The starting design is an antibody Fv directed at excinuclease ABC subunit C from Candidatus Giovannonibacteria, and the target sequence may cover just one domain of that protein.

Target: MYFVYVLQSQKDGIIHIGSTGNVEKRLLAHNAGKVSYTKHKKPWQLIYREEVRDKHRAFSLERFYKTPQGQSILKKKIESKSQA

Starting design: VH: EVQLQQSGPELVQPGASVKISCKTSGYTFTSSTVHWVKQSHGKSLEWIGGISVLNGSASYKQSFKDKATLTVDKSSSTAYMELNSLTSEDSAVYYCATGLLLYWGQGTLVTVSA VL: DILLTQSPAILSVSPGERVSFSCRASQSIMFFLHWFQQRINGSPRLLIEYATSSLSGIPSRFSGSGSGTDFTLTINSVESEDIADYYCQQDVGAPETFGSGTKLEIK

Backbone model:
């Protein structure tokens, strides 16, 4: 099982979209400053995760969610989860 | 082999509550969503809601927000759905599913007698 | 809510024939469309995910196509074991929804 996840910077509110086999471990790495392209915006909060069956699909969804059309869909999905 | 074992059939009176269990085995329960689906006799499938096993966060279809309550017990790998204030319209087979709807329980028949 | 409309309600075909199931969404769901089979007294079985991707163990006679609002499940050469109801399902919008279903009958 793989995941697409979305982090929000507690420093300035920007988001980061990624994929991983282990969301908990990956979040810890981001917040420990071990990821160079996110270390300057730590701490990060996990605001969304989506299960994906395999690594190739997870990567494809991550790339889709980084497009303008994909971000529109992702925003809708995030908003639906927070209203639960 | 992945299995979702649901609790047995329920025959209940109007106004009662039931709690359906869904025990998973052979699957990593700690990071998946468990979905619940209603199927009335001879009708389509209706999504009720889903619950994250990781953090217990649940989401519901609006029509079920006051009807269903989803919970999980990570230590026993069991998800639960409680249905309250039952009416004859709640008579249906209820399924749990996980693994992105790849793995399904056998269904639990709930019959609400008039 | 995103409505999924399946047509026809019933398909009746002979073994070996090609059959297609239609699913139409009330708004674009892009590729977030999945297909299920449900035999009588059985639980739903996932066949196709993301419009076109077959699950492991699914017979090659099953294929999916389409994107946006119009989707098709095809059985290349129908077998007697394919007698079932077929449902489409979307998970792009909350709530997740299923289509009305198409019953496949084999003559």
């Amino acid at each position: 099982m793989y995941f697409v996840y979305v982090l929000q910077s507690q420093k300035d509110g920007i988001i980061h979209i990624g994929s991983t086999g282990n969301v908990e471990k990956r979040l810890l790495a981001h917040n420990a400053g071990k990821v160079s392209y996110t270390k300057h915006k730590k701490p990060w909060q996990l605001i969304y995760r989506e299960e994906v069956r395999d690594k190739h699909r997870a990567f494809s969804l991550e790339r889709f969610y980084k497009t303008p059309q994909g971000q529109s869909i992702l925003k809708k999905k995030i908003e639906s989860k927070s209203q639960a | 082999e992945v299995q979702l074992q649901q609790s047995g059939p329920e025959l209940v009176q109007p106004g009662a509550s039931v709690k359906i269990s869904c025990k998973t085995s052979g699957y990593t329960f700690t990071s998946s969503t468990v979905h619940w689906v209603k199927q009335s006799h001879g009708k389509s499938l209706e999504w009720i809601g889903g619950i994250s096993v990781l953090n217990g966060s649940a989401s519901y279809k609006q029509s079920f927000k006051d009807k269903a309550t989803l919970t999980v017990d990570k230590s026993s790998s069991t998800a639960y759905m409680e249905l309250n204030s039952l009416t004859s319209e709640d008579s249906a087979v209820y399924y749990c599913a996980t693994g992105l709807l790849l793995y399904w329980g056998q269904g639990t028949l709930v019959t609400v007698s008039a | 809510d995103i409505l999924l409309t399946q047509s026809p309600a019933i398909l009746s075909v002979s073994p070996g024939e090609r059959v297609s199931f239609s699913c139409r969404a009330s708004q674009s769901i892009m590729f977030f469309l999945h297909w299920f089979q449900q035999r009588i007294n059985g639980s739903p079985r996932l066949l196709i995910e993301y419009a076109t991707s077959s699950l492991s163990g699914i017979p090659s006679r099953f294929s999916g196509s389409g994107s946006g609002t119009d989707f098709t499940l095809t059985i290349n050469s129908v077998e007697s074991e394919d007698i079932a109801d077929y449902y489409c399902q979307q998970d792009v919008g909350a709530p997740e929804t299923f289509g009305s279903g198409t019953k496949l009958e084999i003559k």

All structures and binding outcomes here are computed rather than measured. Numbering runs sequentially along each chain, not by an antibody scheme, and binder residues are labelled VH or VL.

VH sits against the target strand running from Arg49 to Val52. VH Thr33 hydrogen bonds to target Glu51, while VH Leu100 lies against target Met1, Glu51, Val52 and Arg53. That arginine also forms a salt bridge with VL Glu49. VL covers a helical face, where VL Met30, Phe31 and Phe32 meet a hydrophobic patch formed by target Leu61, Phe64 and Ile73. Each round is compared with the parent sequence, meaning the best design so far.

## Round 1: VL F32I

The verdict on VL F32I is essentially unchanged predicted binding. The CDR-L1 phenylalanine rests against target Leu61 and Phe64, whereas isoleucine only grazes Leu61. The ring's packing therefore seems dispensable in this pose, and the parent sequence stays.

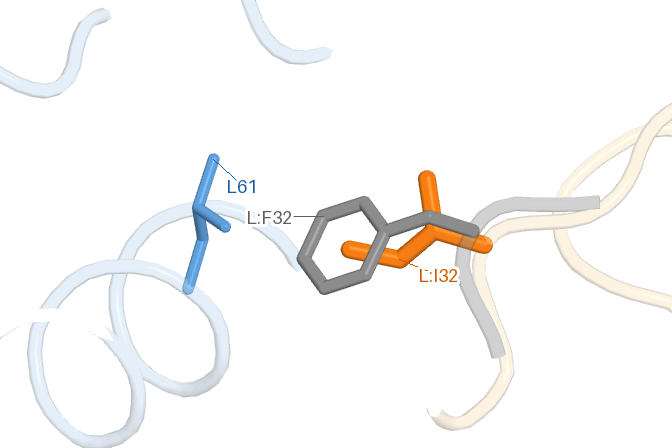
VL F32I near target Leu61, with the old binder overlaid on the new pose, the old side chain gray, the new one orange and the target residue blue. Throughout, dashed lines are the polar contacts of just the one model drawn; the text goes by what most predictions agree on, which may be fewer bonds.

## Round 2: VH T33H

For VH T33H, the predicted consequence for complex formation is a large loss. Threonine in CDR-H1 hydrogen bonds to target Glu51 through both backbone and side chain, and the histidine variant cannot be placed reliably. A bulky ring may not fit where the small hydroxyl does.

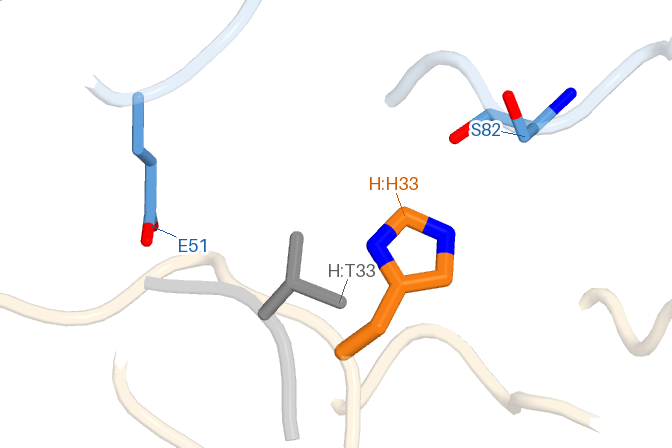
VH T33H with target Glu51 and Ser82.

## Round 3: VH L100D and VL M30L/D91Y

If I had to sum up the prediction for VH L100D with VL M30L/D91Y, it'd be far worse. In the parent sequence, VH Leu100 covers the end of the target strand, VL Met30 meets target Phe64, Gln69 and Ile73, and VL Asp91 brushes target Lys77. The variant has no dependable pose. Burying a charge in place of leucine could be costly, but no single substitution can be blamed.

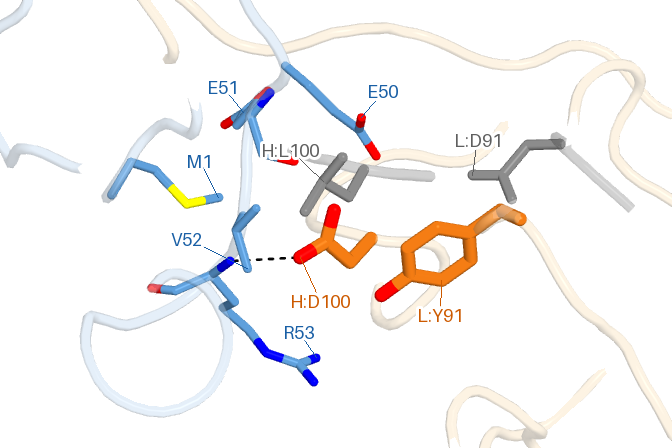
VH L100D and VL D91Y with target Met1 and Glu50 through Arg53.

## Round 4: VH S52T

With VH S52T present, predicted binding appears diminished. This CDR-H2 serine has no persistent target contact, and threonine only just reaches target Arg49. Threonine adds a methyl branch close to the backbone, but the contacts don't explain the loss.

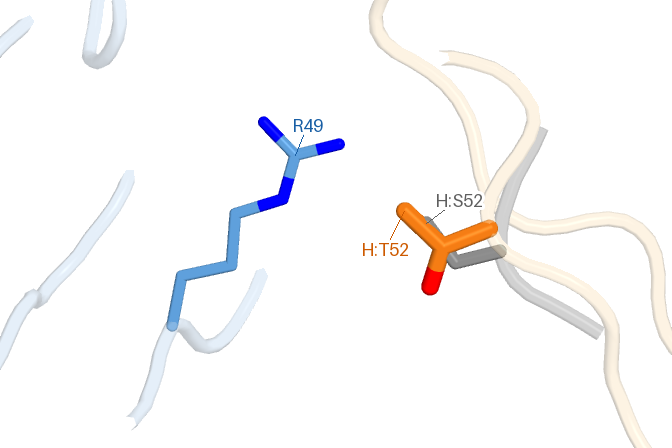
VH S52T beside target Arg49.

## Round 5: VH L100A

The computed verdict on VH L100A is improved binding. Alanine in CDR-H3 keeps the packing against target Glu51 and the backbone hydrogen bond to target Arg53, giving up leucine's other contacts. VH Tyr27 now meets target Met1 and hydrogen bonds to Glu51, and the VH Ser32 backbone bonds to target Arg49, although VH Thr33 loses its side-chain bond to Glu51. The smaller residue may let CDR-H1 settle differently against the target. This variant becomes the parent sequence.

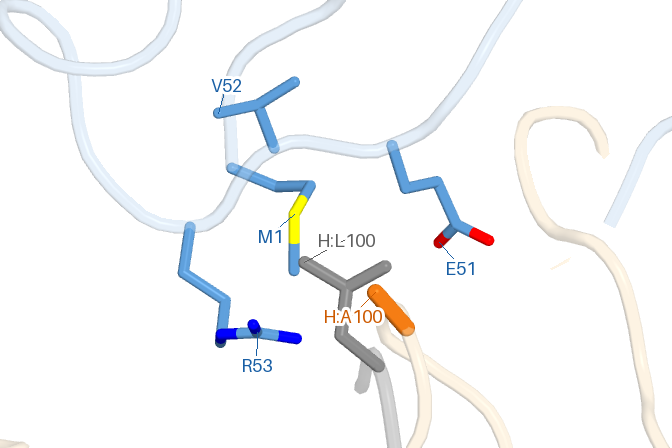
VH L100A with target Met1, Glu51, Val52 and Arg53.

## Round 6: VH L54D and VL F31Y/D91W

Combining VH L54D with VL F31Y/D91W brings a large loss in predicted binding. Beforehand, VH Leu54 lightly contacts target Glu24, Leu46 and Arg49, VL Phe31 sits on the hydrophobic patch, and the VL Asp91 backbone bonds to target Lys77. Afterwards, no trustworthy arrangement emerges. As in round 3, an aromatic replaces VL Asp91, which is suggestive, but neither round isolates that change.

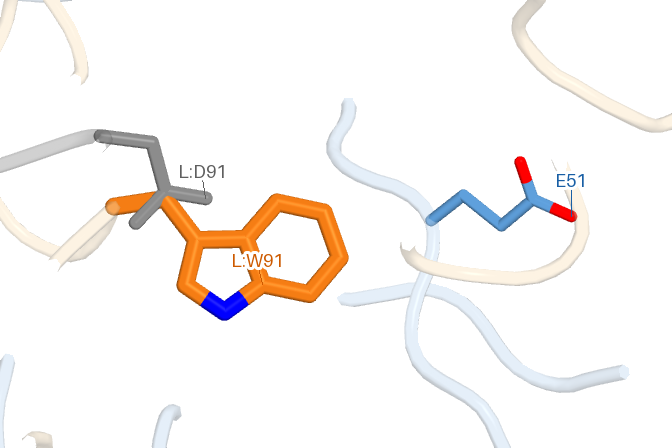
VL D91W with target Glu51.

## Round 7: VL A94Q

In short, VL A94Q is predicted to be much worse. The CDR-L3 alanine skims target Ser80 and Ser82, and with glutamine the complex cannot be modelled with confidence. My inference is that there is little room here, since a light contact need not mean spare space.

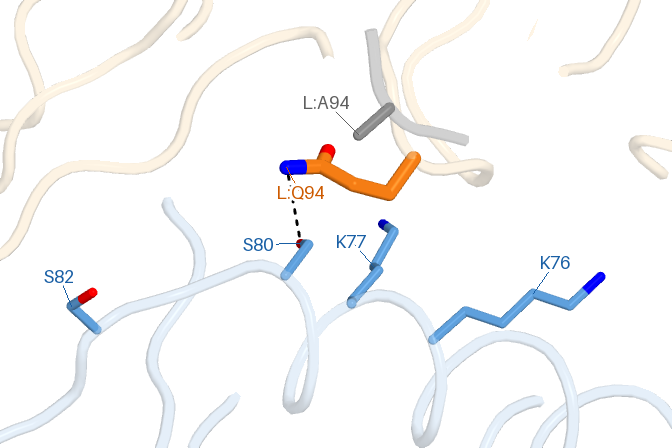
VL A94Q with target Lys76, Lys77, Ser80 and Ser82.

## Round 8: VH S52Q

In the presence of VH S52Q, modelled binding appears about the same. In the current parent sequence, VH Ser52 hydrogen bonds to target Arg49. Glutamine exchanges that for a glancing contact with target Lys81, and VH Thr33 also loses a bond to Arg49. Those bonds apparently contribute little net benefit here. The substitution is not kept.

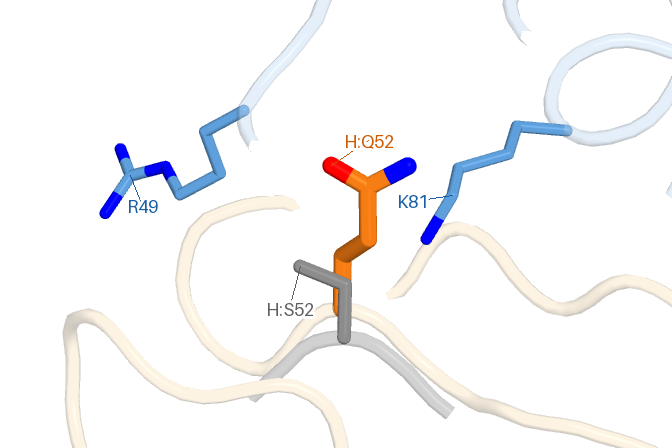
VH S52Q with target Arg49 and Lys81.

## Round 9: VH S52Q/A100L and VL Y50A

The verdict on VH S52Q/A100L with VL Y50A is stronger predicted binding. VH Gln52 lies along target Arg49 and hydrogen bonds to its backbone, and the restored VH Leu100 again covers target Met1, Glu51, Val52 and Arg53. In CDR-L2, VL Ala50 keeps tyrosine's contact with target Arg57 but not with Leu61.

The pose shifts as well. VH Thr33 regains its bond to target Glu51, VL Phe31 reaches target Ser60 and VL Val92 meets target Phe64, while VH Tyr27 gives up its packing and hydrogen bond from round 5. Glutamine alone was neutral and leucine previously ranked below alanine, so the gain may come from removing the tyrosine or from the combination. All three substitutions carry forward.

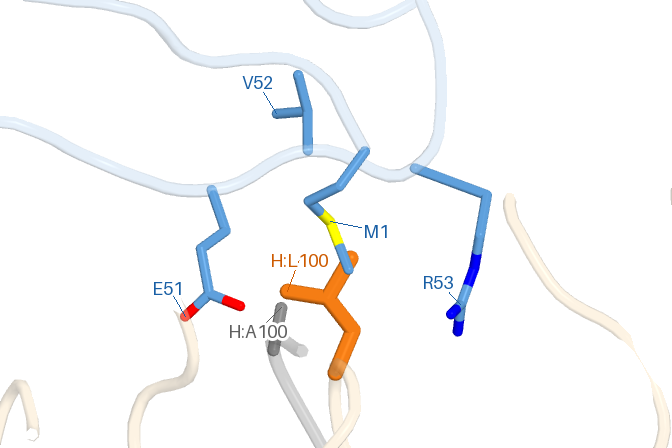
VH A100L with target Met1, Glu51, Val52 and Arg53.

## Round 10: VH A58Y

VH A58Y makes no real difference to predicted complex formation. Alanine in CDR-H2 makes only faint contact near the target's C-terminus. Tyrosine lies across target Ser82, Gln83 and Ala84 and adds a backbone-to-backbone bond with Ser82, while VL Ala94 loses its packing against target Lys76. Chain ends are often mobile, which may make contacts there worth little. The parent sequence stays.

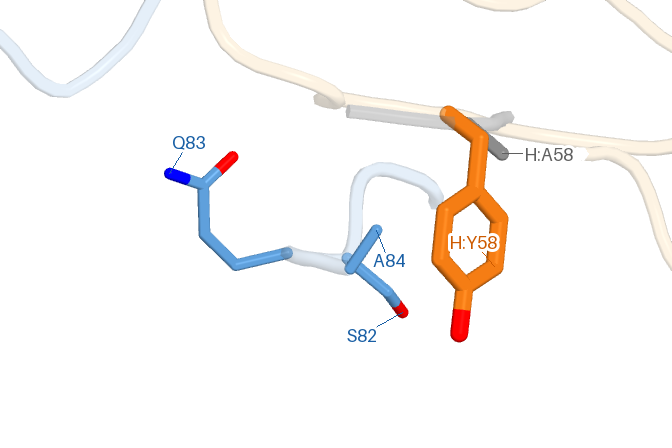
VH A58Y with target Ser82, Gln83 and Ala84.

## Round 11: VL M30F

In a word, the prediction for VL M30F is worse. Methionine rests against target Phe64, and phenylalanine extends that to Gln69 and Ile73, but the pose moves. CDR-H3 gains contacts with target Arg53, while VH Gln52, VL Phe31 and VL Ala50 lose their packing against target Arg49, Ser60 and Arg57, respectively. The rigid ring may gain local contact at the expense of the overall fit.

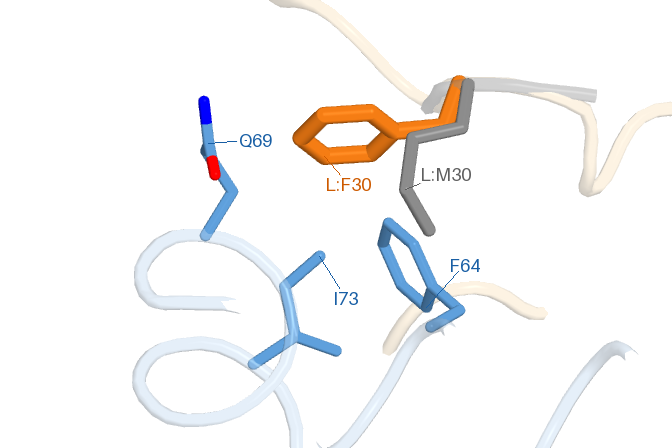
VL M30F with target Phe64, Gln69 and Ile73, the old binder overlaid on the new pose.

## Round 12: VL F31D

With VL F31D in place, predicted binding appears enhanced. VL Phe31 began on the hydrophobic patch, but in this parent sequence it lies against target Arg57 and Ser60. Aspartate forms a salt bridge with Arg57, plausibly a better match for these polar surroundings. VL Phe32 picks up target Ser60, although VL Glu49 and Ser53 lose their polar links to Arg57. This becomes the parent sequence.

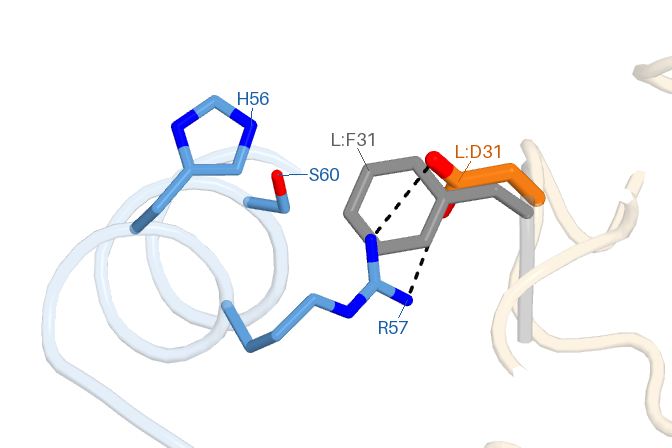
VL F31D with target His56, Arg57 and Ser60.

## Round 13: VH Y27K

The verdict on VH Y27K is roughly unchanged predicted binding. By now the tyrosine only brushes target Met1, and lysine finds no lasting partner. The position looks peripheral in this pose, and tyrosine stays.

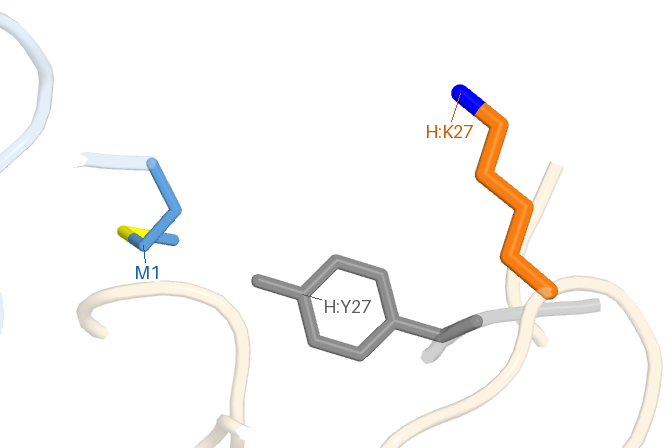
VH Y27K with target Met1.

## Round 14: VH L54Y/L100Q and VL D31K

For VH L54Y/L100Q with VL D31K, the computed consequence is a large loss of binding. VH Tyr54 sits more fully against target Arg49 than leucine did. VH Gln100 hydrogen bonds with target Arg53 but loses the packing against it and Met1. VL Lys31 gives up the salt bridge and has no stable contact. A positive charge near target Arg57 is a reasonable suspect, though the three effects cannot be separated.

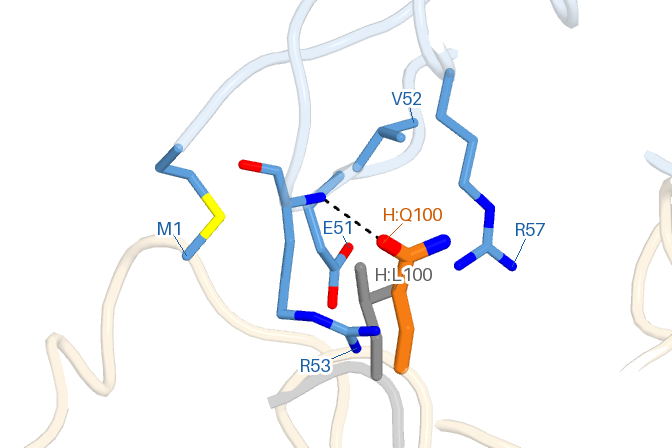
VH L100Q with target Met1, Glu51, Val52, Arg53 and Arg57.

## Round 15: VL F32L

I'd sum up the prediction for VL F32L as far worse. Phenylalanine spans target Arg57, Ser60 and Leu61, whereas leucine scarcely reaches Arg57, and contacts gained elsewhere with target Arg53 and Lys77 don't compensate. Isoleucine was tolerated here in round 1, so the ring may matter more in the shifted pose, although the two replacements also differ in shape.

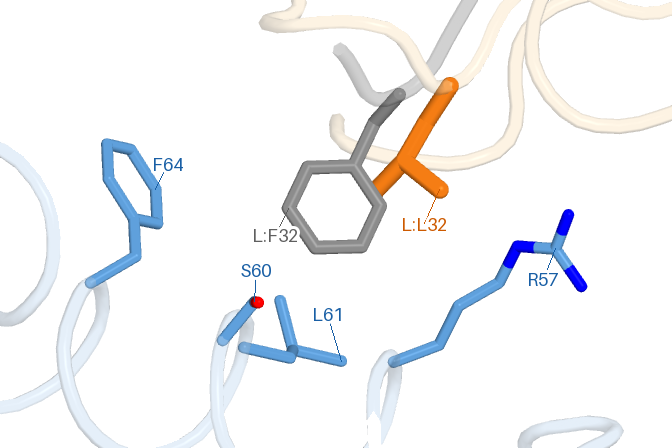
VL F32L with target Arg57, Ser60, Leu61 and Phe64.

## The best design and what the target favors

The round 12 variant ranks highest, with far better predicted binding than the start and a confidently modelled interface. It carries VH S52Q and VL F31D/Y50A, with VH position 100 back at leucine.

Final design: VH: EVQLQQSGPELVQPGASVKISCKTSGYTFTSSTVHWVKQSHGKSLEWIGGIQVLNGSASYKQSFKDKATLTVDKSSSTAYMELNSLTSEDSAVYYCATGLLLYWGQGTLVTVSA VL: DILLTQSPAILSVSPGERVSFSCRASQSIMDFLHWFQQRINGSPRLLIEAATSSLSGIPSRFSGSGSGTDFTLTINSVESEDIADYYCQQDVGAPETFGSGTKLEIK

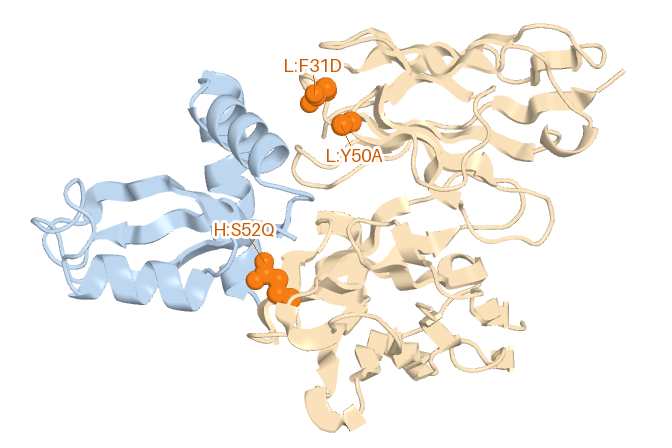
The whole final complex, with the target pale blue, the binder pale orange and the side chains that differ from the start shown as orange spheres.

Along the target strand, the predictions favor hydrogen bonds backed by hydrophobic packing. A small VH Thr33 bonds to target Glu51, VH Gln52 reaches the target Arg49 backbone, and the VH Gly99 backbone and VL Glu49 hold target Arg53. VH position 100 suits a nonpolar residue, alanine or leucine depending on context.

On the helical face, they favor an acidic VL Asp31 and a small VL Ala50 at target Arg57, though the alanine is never tested alone. An aromatic VL Phe32 covers target Arg57, Ser60 and Leu61, and a flexible VL Met30 joins VL Val92 at target Phe64.

The predictions argue against histidine at VH 33, threonine at VH 52, phenylalanine at VL 30, leucine at VL 32 and glutamine at VL 94. Polar residues at VH 100, lysine at VL 31 and aromatics at VL 91 are suspect, but only from combined substitutions. Extra contact with the target's C-terminus brings no predicted gain, and any preference is worth rechecking once the pose moves.